Designing a small binder against SecB

How does a small protein pair with an exposed strand while also accommodating the acidic and basic side chains around it? That is the problem posed by this site on SecB, a bacterial protein-export chaperone. Every structure and change in binding described here comes from computation, and none has been observed in an experiment.

The target sequence: MKPSPIQLLQLTFKRVHVEIDPEHAPAEPPNPMTTVFVFDGVSITTEIGLAELDMAHERGPMYLVSLQLLIDNQPLASEPDRKFSPYRIDIEAAAIILLPKGAENLGSPHDLVSVNGAALLWSAIREQLLTLTSRMPAGPVMLPTVHFHDLKQSTLDPLENPAPQTEAQAKKSARAKATGKKVAPH

The starting binder, 63 residues long: QPSSRLLEIFIRIEFRIDREDRRIDITVTVTVRFEDGSSITVTVTVRIRNGDVEITISITIDR

In silico complex, binder last:
Amino acid sequence: MKPSPIQLLQLTFKRVHVEIDPEHAPAEPPNPMTTVFVFDGVSITTEIGLAELDMAHERGPMYLVSLQLLIDNQPLASEPDRKFSPYRIDIEAAAIILLPKGAENLGSPHDLVSVNGAALLWSAIREQLLTLTSRMPAGPVMLPTVHFHDLKQSTLDPLENPAPQTEAQAKKSARAKATGKKVAPH
Amino acid sequence: QPSSRLLEIFIRIEFRIDREDRRIDITVTVTVRFEDGSSITVTVTVRIRNGDVEITISITIDR
Repeated sequence: MKPSPIQLLQLTFKRVHVEIDPEHAPAEPPNPMTTVFVFDGVSITTEIGLAELDMAHERGPMYLVSLQLLIDNQPLASEPDRKFSPYRIDIEAAAIILLPKGAENLGSPHDLVSVNGAALLWSAIREQLLTLTSRMPAGPVMLPTVHFHDLKQSTLDPLENPAPQTEAQAKKSARAKATGKKVAPH
Repeated sequence: QPSSRLLEIFIRIEFRIDREDRRIDITVTVTVRFEDGSSITVTVTVRIRNGDVEITISITIDR
């Protein structure tokens, strides 16, 4: 058995807001035994924050990780085929995470904490949302399973990503279209 | 003077997965704040349509 890369010390929900959107709720309640809403075509916004809490702690550095899930059902003119959720959703959770001494050998401390912390928070939010909506008139909803480790592989971390080489990673199976300027920090 | 130490990481992910229409849109914005008050923001957008992939990258530095 190998040690966990992080230890969850506390998890709290800072905001839990789930309400029916009458413009997008189904006309008849769905059968929860056969139908659950899975957000196909729906725009989902997730915001993850990482901050250092106590870097000198005797057991190892401690971090605060937060995750906000937002589904506001806002239309976007450039995406006219956007689909909508039966609920408007705003949920924020936060975790206090310890990175035990020695775990930094498994990877970048900030990456280890953010990826694993986000996964814990996402799972907690998904279960909370499913539980709440199972007792609401528009029926149960299920957030997709998201592997934040896979998203990190596609995400540019400015400290970990050499700016001059970003183009090479972005050109896998298709032509990449870069629209930003590359500016080396001084 | 030592390079500025990373203080905070903020990651925004907006995504839309449409299996029926075979579309995936992902926008990831990473903002890193340093002790000296500077920040770097990187935005990566991935758009997939029936197997065709388009990637857009934007970088902003605020000193």

The binder lays its first strand along the target's, pairing backbones from target Gly41 to Leu50. Each candidate makes swaps in the working design, the best binder so far.

Would isoleucine 9 to threonine, arginine 12 to glutamine and glutamate 54 to arginine be a step backward for this binder? Yes, predicted binding worsens. In the working design, Ile9 rests against the target's Leu50 and His110, Arg12 forms a salt bridge with its Glu47, and Glu54 has no steady partner. Losing nonpolar surface and a charge pair could both hurt, but the candidate has no reliable pose to inspect.

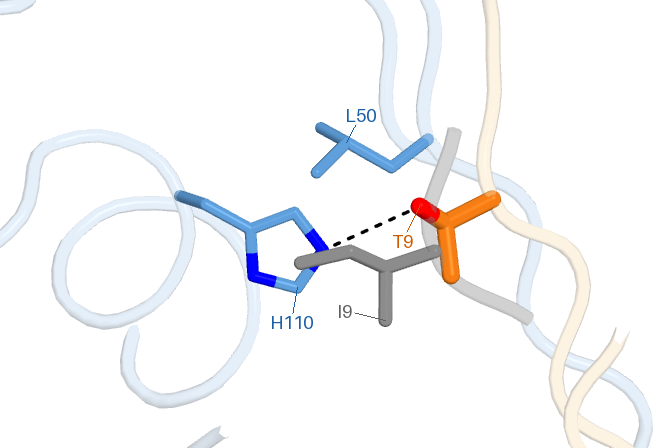
Isoleucine 9 to threonine near target Leu50 and His110, with the old side chain gray, the new one orange and target residues blue. Throughout, dashed lines are the polar contacts of just the one model drawn; some don't hold up in repeat predictions, and the text doesn't count them.

If we make valine 30 to isoleucine, valine 42 to tryptophan and threonine 56 to leucine, do we lose affinity? No, predicted affinity is kept. On the second strand, Ile30 settles against the target's Leu156, which valine only grazed. Positions 42 and 56 stay out of steady contact, so the extra bulk seems to buy little, and the working design stands.

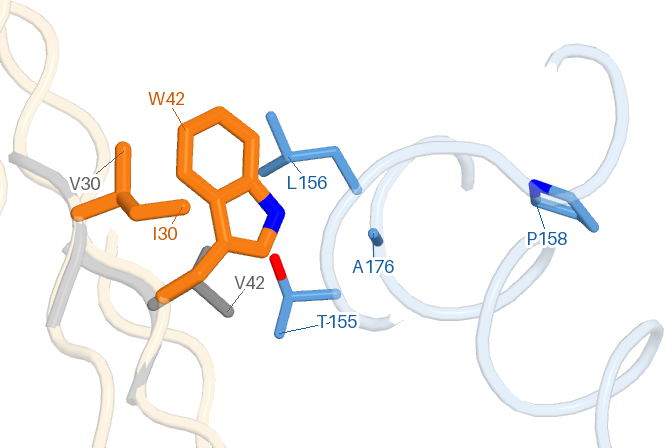
Valine 42 to tryptophan and valine 30 to isoleucine, with target Thr155, Leu156, Pro158 and Ala176.

How is the thermodynamic favourability of binding affected by leucine 6 to proline, glutamate 20 to aspartate and aspartate 25 to arginine? It is predicted to go down. Pro6 gives up leucine's contact with the target's His110. The shorter Asp20 loses a salt bridge to target Lys83 yet stays near the like-charged Asp40. Arg25 turns repulsion from target Glu79 into attraction, apparently too little to compensate.

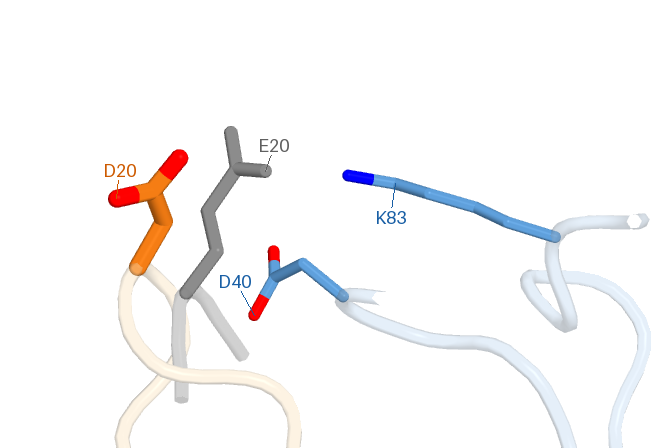
Glutamate 20 to aspartate, with target Asp40 and Lys83.

If glutamate 20 to threonine went into the binder, would the complex be more or less stable? About equally stable, by prediction. This loop residue again loses the target's Lys83, but neutral threonine hydrogen-bonds to target Asp40 instead of repelling it. The effects may cancel, and the swap is not retained.

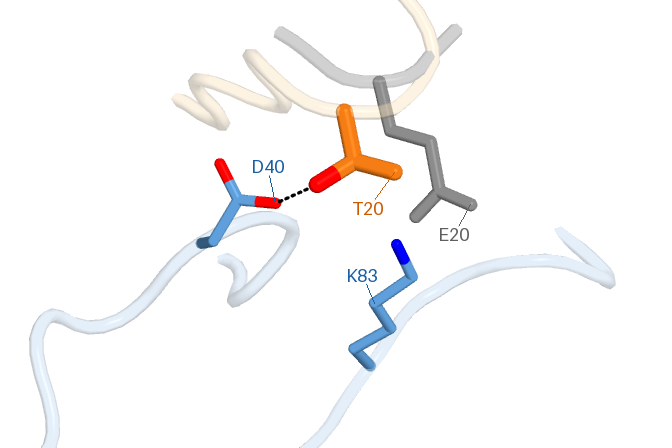
Glutamate 20 to threonine, with target Asp40 and Lys83.

If leucine 6 to isoleucine, threonine 60 to glutamate and aspartate 62 to arginine were adopted, would they be worth keeping? Yes, predicted binding improves, and all three enter the working design. Ile6 touches the target's His110 just as leucine did, while positions 60 and 62, on the fourth strand, have no steady partner before or after. The pose shifts and binder Arg16 leans on target Glu79, but no single swap can be credited.

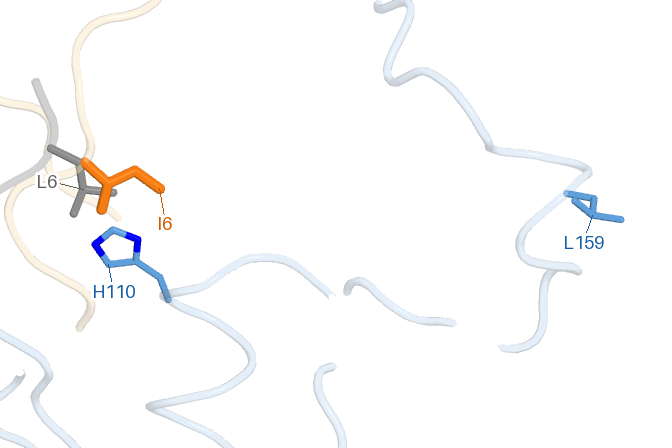
Leucine 6 to isoleucine, with target His110 and Leu159.

Would glutamate 14 to phenylalanine, glutamate 20 to aspartate and isoleucine 59 to valine set the binder back? Yes, modelled binding worsens. Phe14 lies against the target's Ser43 and Glu79, sacrificing glutamate's hydrogen bond to Ser43 and salt bridge to Arg82. Asp20 again loses target Lys83, and position 59 has no steady contact either way. The lost polar pairings are a plausible cause.

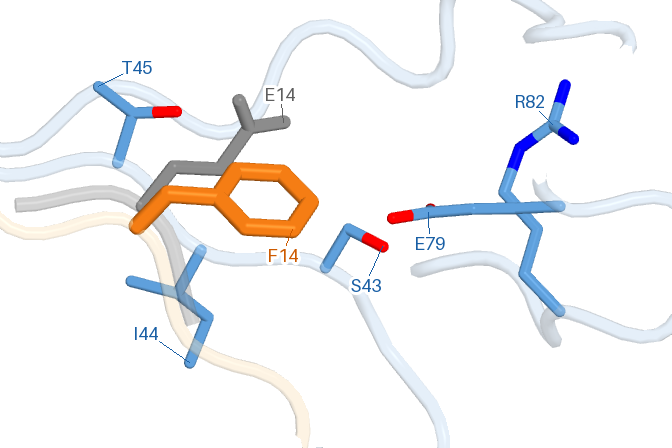
Glutamate 14 to phenylalanine, with target Ser43, Ile44, Thr45, Glu79 and Arg82.

Do we lose affinity with isoleucine 9 to lysine, phenylalanine 10 to glutamine and phenylalanine 15 to tyrosine? Yes, predicted affinity falls. Along the first strand, Lys9 keeps the target's Leu50 but trades His110 for a salt bridge to Asp111. Gln10 hydrogen-bonds to target Glu47, where phenylalanine only brushed Ile48. Tyr15 holds target Ile44 and Pro144 but loses Trp122. Position 9 may prefer a nonpolar residue, though this candidate cannot isolate that.

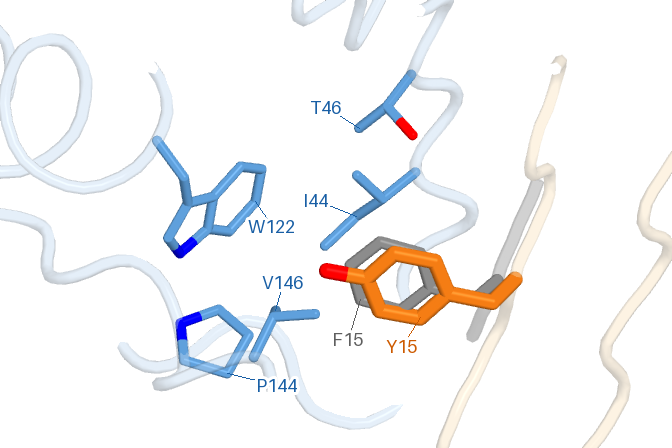
Phenylalanine 15 to tyrosine, with target Ile44, Thr46, Trp122, Pro144 and Val146.

What does isoleucine 61 to alanine do to the favourability of binding? The prediction is essentially unaffected. Neither side chain has a steady hold on the target from this fourth-strand position, so trimming it probably costs the interface nothing. Ile61 stays.

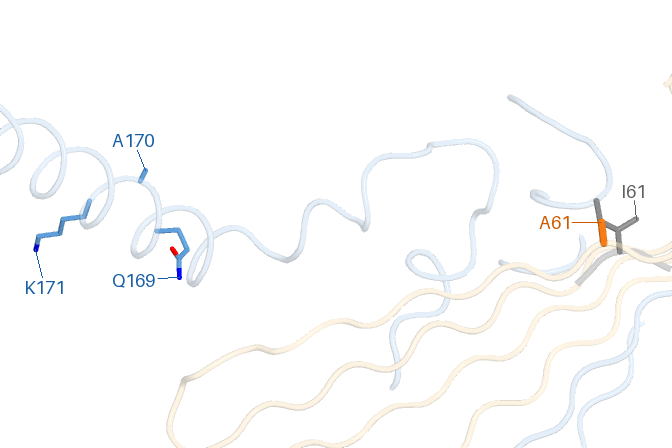
Isoleucine 61 to alanine, with target Gln169, Ala170 and Lys171.

With glutamate 14 to arginine, arginine 16 to histidine and aspartate 18 to glutamate, would the complex be more or less stable? Far less stable, by prediction. Arg14 gives up the target's Ser43 and Arg82 for Thr45, Leu76 and a salt bridge to Glu79. His16 stays by target Gly41 and Val42 but loses arginine's bridges to Glu79 and Asp81. Glu18 escapes target Asp40 but drops the bridge to Lys83, as does binder Glu20. Disrupting so many charge pairs together likely explains the large loss.

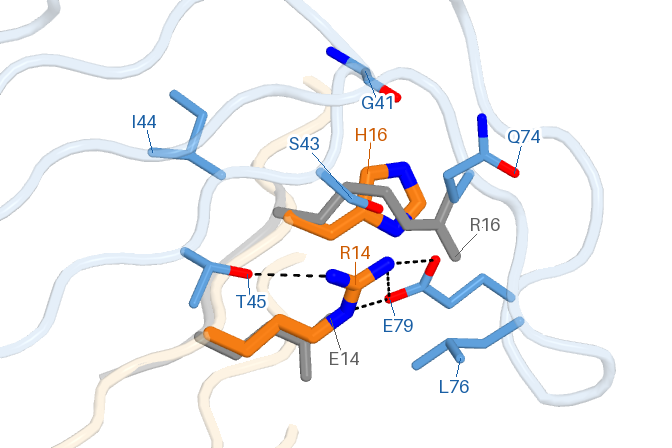
Arginine 16 to histidine and glutamate 14 to arginine, with target Gly41, Ser43, Ile44, Thr45, Gln74, Leu76 and Glu79.

Would phenylalanine 15 to glutamine be worth keeping for binding purposes? Yes, predicted binding improves, and Gln15 joins the working design. It preserves the backbone hydrogen bond and packing with the target's Ile44 but loses the ring's contacts with Trp122 and Pro144. As the pose shifts, binder Glu14 also lets go of target Ser43 and Arg82. These contacts do not explain the gain, although it belongs to this swap alone.

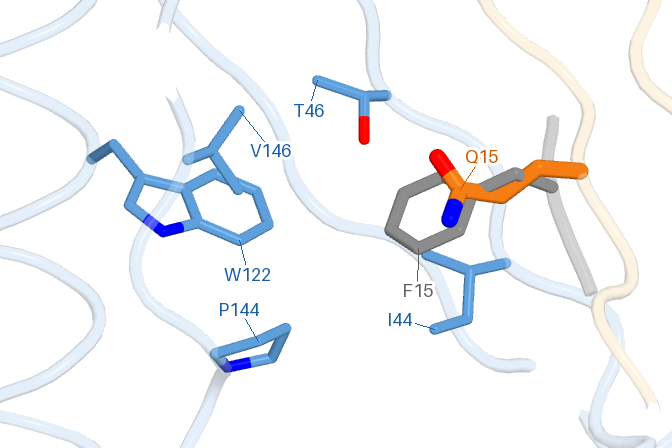
Phenylalanine 15 to glutamine, with target Ile44, Thr46, Trp122, Pro144 and Val146.

Would phenylalanine 10 to arginine be a step backward? No, in the model it is more like standing still. Where the ring rested on the target's Glu47, arginine forms a salt bridge and also touches Gly49. Binder Ile11 and Arg12 lose packing against target Leu151 and Glu47 respectively, perhaps offsetting the new pair. Phe10 remains.

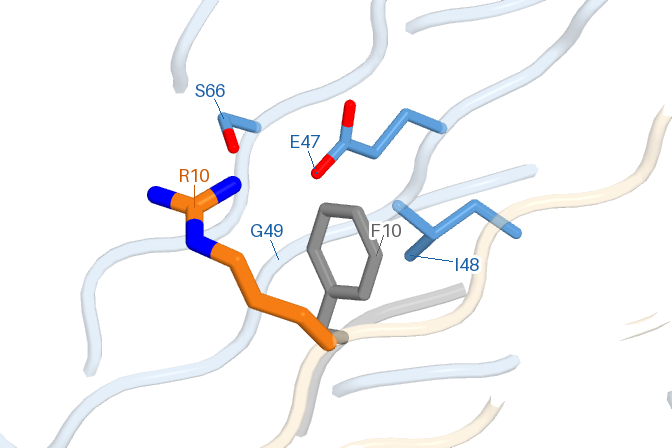
Phenylalanine 10 to arginine, with target Glu47, Ile48, Gly49 and Ser66.

If we make glutamate 8 to isoleucine, phenylalanine 10 to histidine and arginine 19 to leucine, do we lose affinity? No, computed affinity holds. Ile8 leaves the target's Ala51 and only skims Leu50, while His10 replaces packing on target Glu47 with a hydrogen bond. Leu19 loses the salt bridge to target Asp40 but keeps the backbone hydrogen bond, suggesting that its charge is dispensable. None is carried forward.

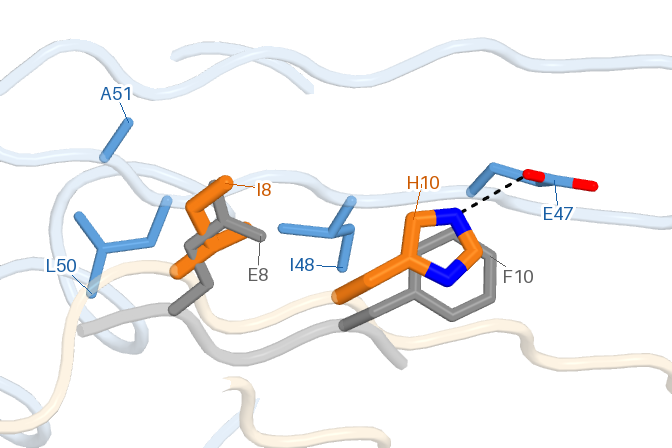
Phenylalanine 10 to histidine and glutamate 8 to isoleucine, with target Glu47, Ile48, Leu50 and Ala51.

How is the favourability of binding affected by arginine 23 to lysine? It is predicted to stay about level. Both positive side chains reach from the second strand to the target's Asp81, so the salt bridge survives. The working design is unchanged.

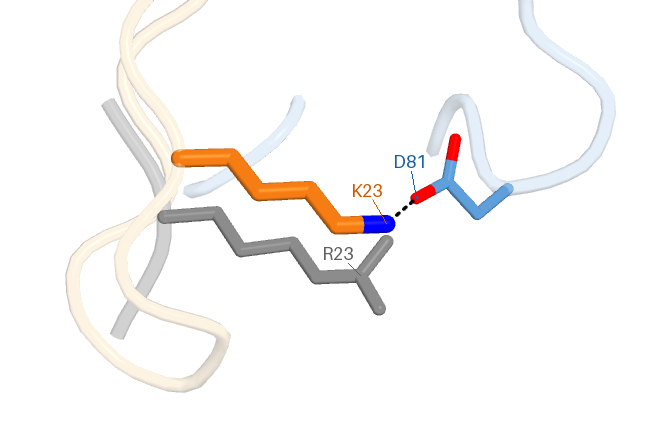
Arginine 23 to lysine, with target Asp81.

If isoleucine 6 to proline, glutamine 15 to phenylalanine and arginine 23 to aspartate went in, would the complex be more or less stable? Less stable, the model says. Pro6 loses the target's His110, Asp23 loses its Asp81, and binder Arg16 loses both salt bridges. Phe15 regains target Pro144 but reverses a favourable swap. Any of these could contribute.

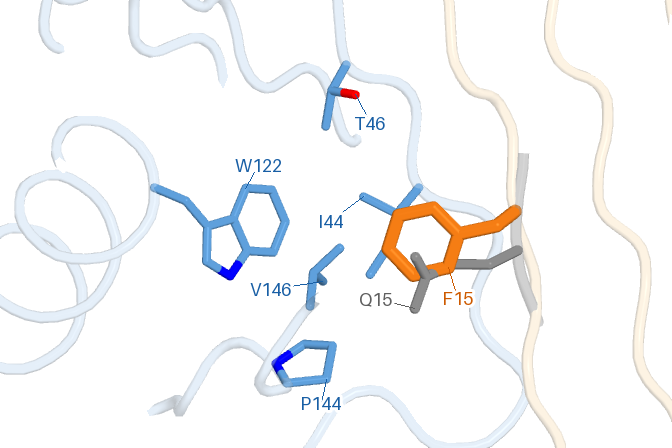
Glutamine 15 to phenylalanine, with target Ile44, Thr46, Trp122, Pro144 and Val146.

If phenylalanine 10 to lysine, arginine 23 to glutamate and glycine 51 to tyrosine were adopted, would they be worth keeping? Yes, predicted binding improves, and all three are carried forward. Lys10 only grazes the target's Glu47, where phenylalanine packed, and loop position 51 still has no steady partner. Glu23 switches from target Asp81 to Arg82, which binder Asp21 now also engages, while Arg16 loses its bridges. Glutamate may reach a partner that the shorter aspartate missed, but the swaps share the credit.

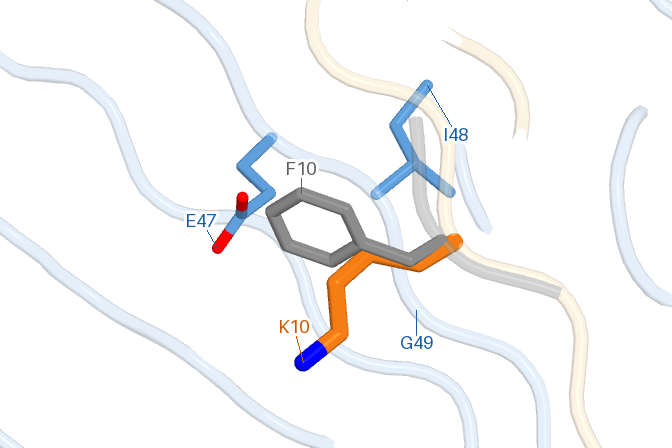
Phenylalanine 10 to lysine, with target Glu47, Ile48 and Gly49.

That candidate is the best overall, with a confidently modelled interface and far better predicted binding than the start.

Its sequence: QPSSRILEIKIRIEQRIDREDREIDITVTVTVRFEDGSSITVTVTVRIRNYDVEITISIEIRR

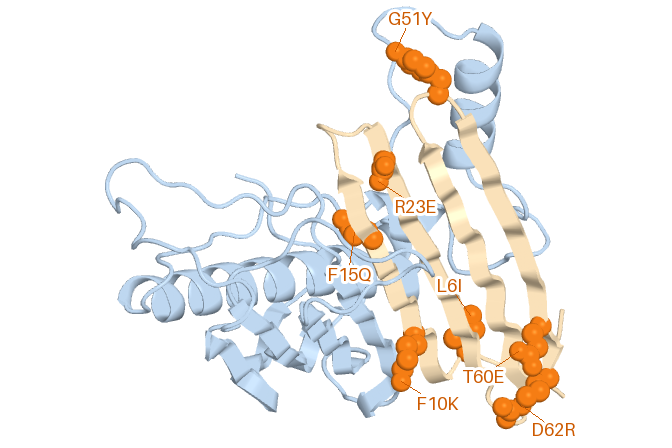
The whole final complex, with the target pale blue, the binder pale orange and side chains that differ from the start as orange spheres.

What does this target want from a binder? The predictions favour an unbroken strand in which binder positions 7, 9, 11, 13, 15 and 17 pair with the backbone of target Glu52, Leu50, Ile48, Thr46, Ile44 and Gly41. Isoleucines at 9 and 11 supply nonpolar packing against target Leu50, His110 and Leu151. Glutamine is favoured over phenylalanine at 15, while position 10 tolerates aromatic or basic side chains.

Around that strand, the predictions favour matched charges. Binder Arg5 and Arg12 meet target Glu52 and Glu47, and Arg47 and Arg49 meet target Glu79. Acidic residues at binder positions 18, 20, 21 and 23 face target Arg82 and Lys83.

Proline at 6, a polar residue at 9, aspartate at 20 and changing 14, 16 and 18 together all accompany weaker predicted binding and are best avoided, though each was tried only in a group of swaps.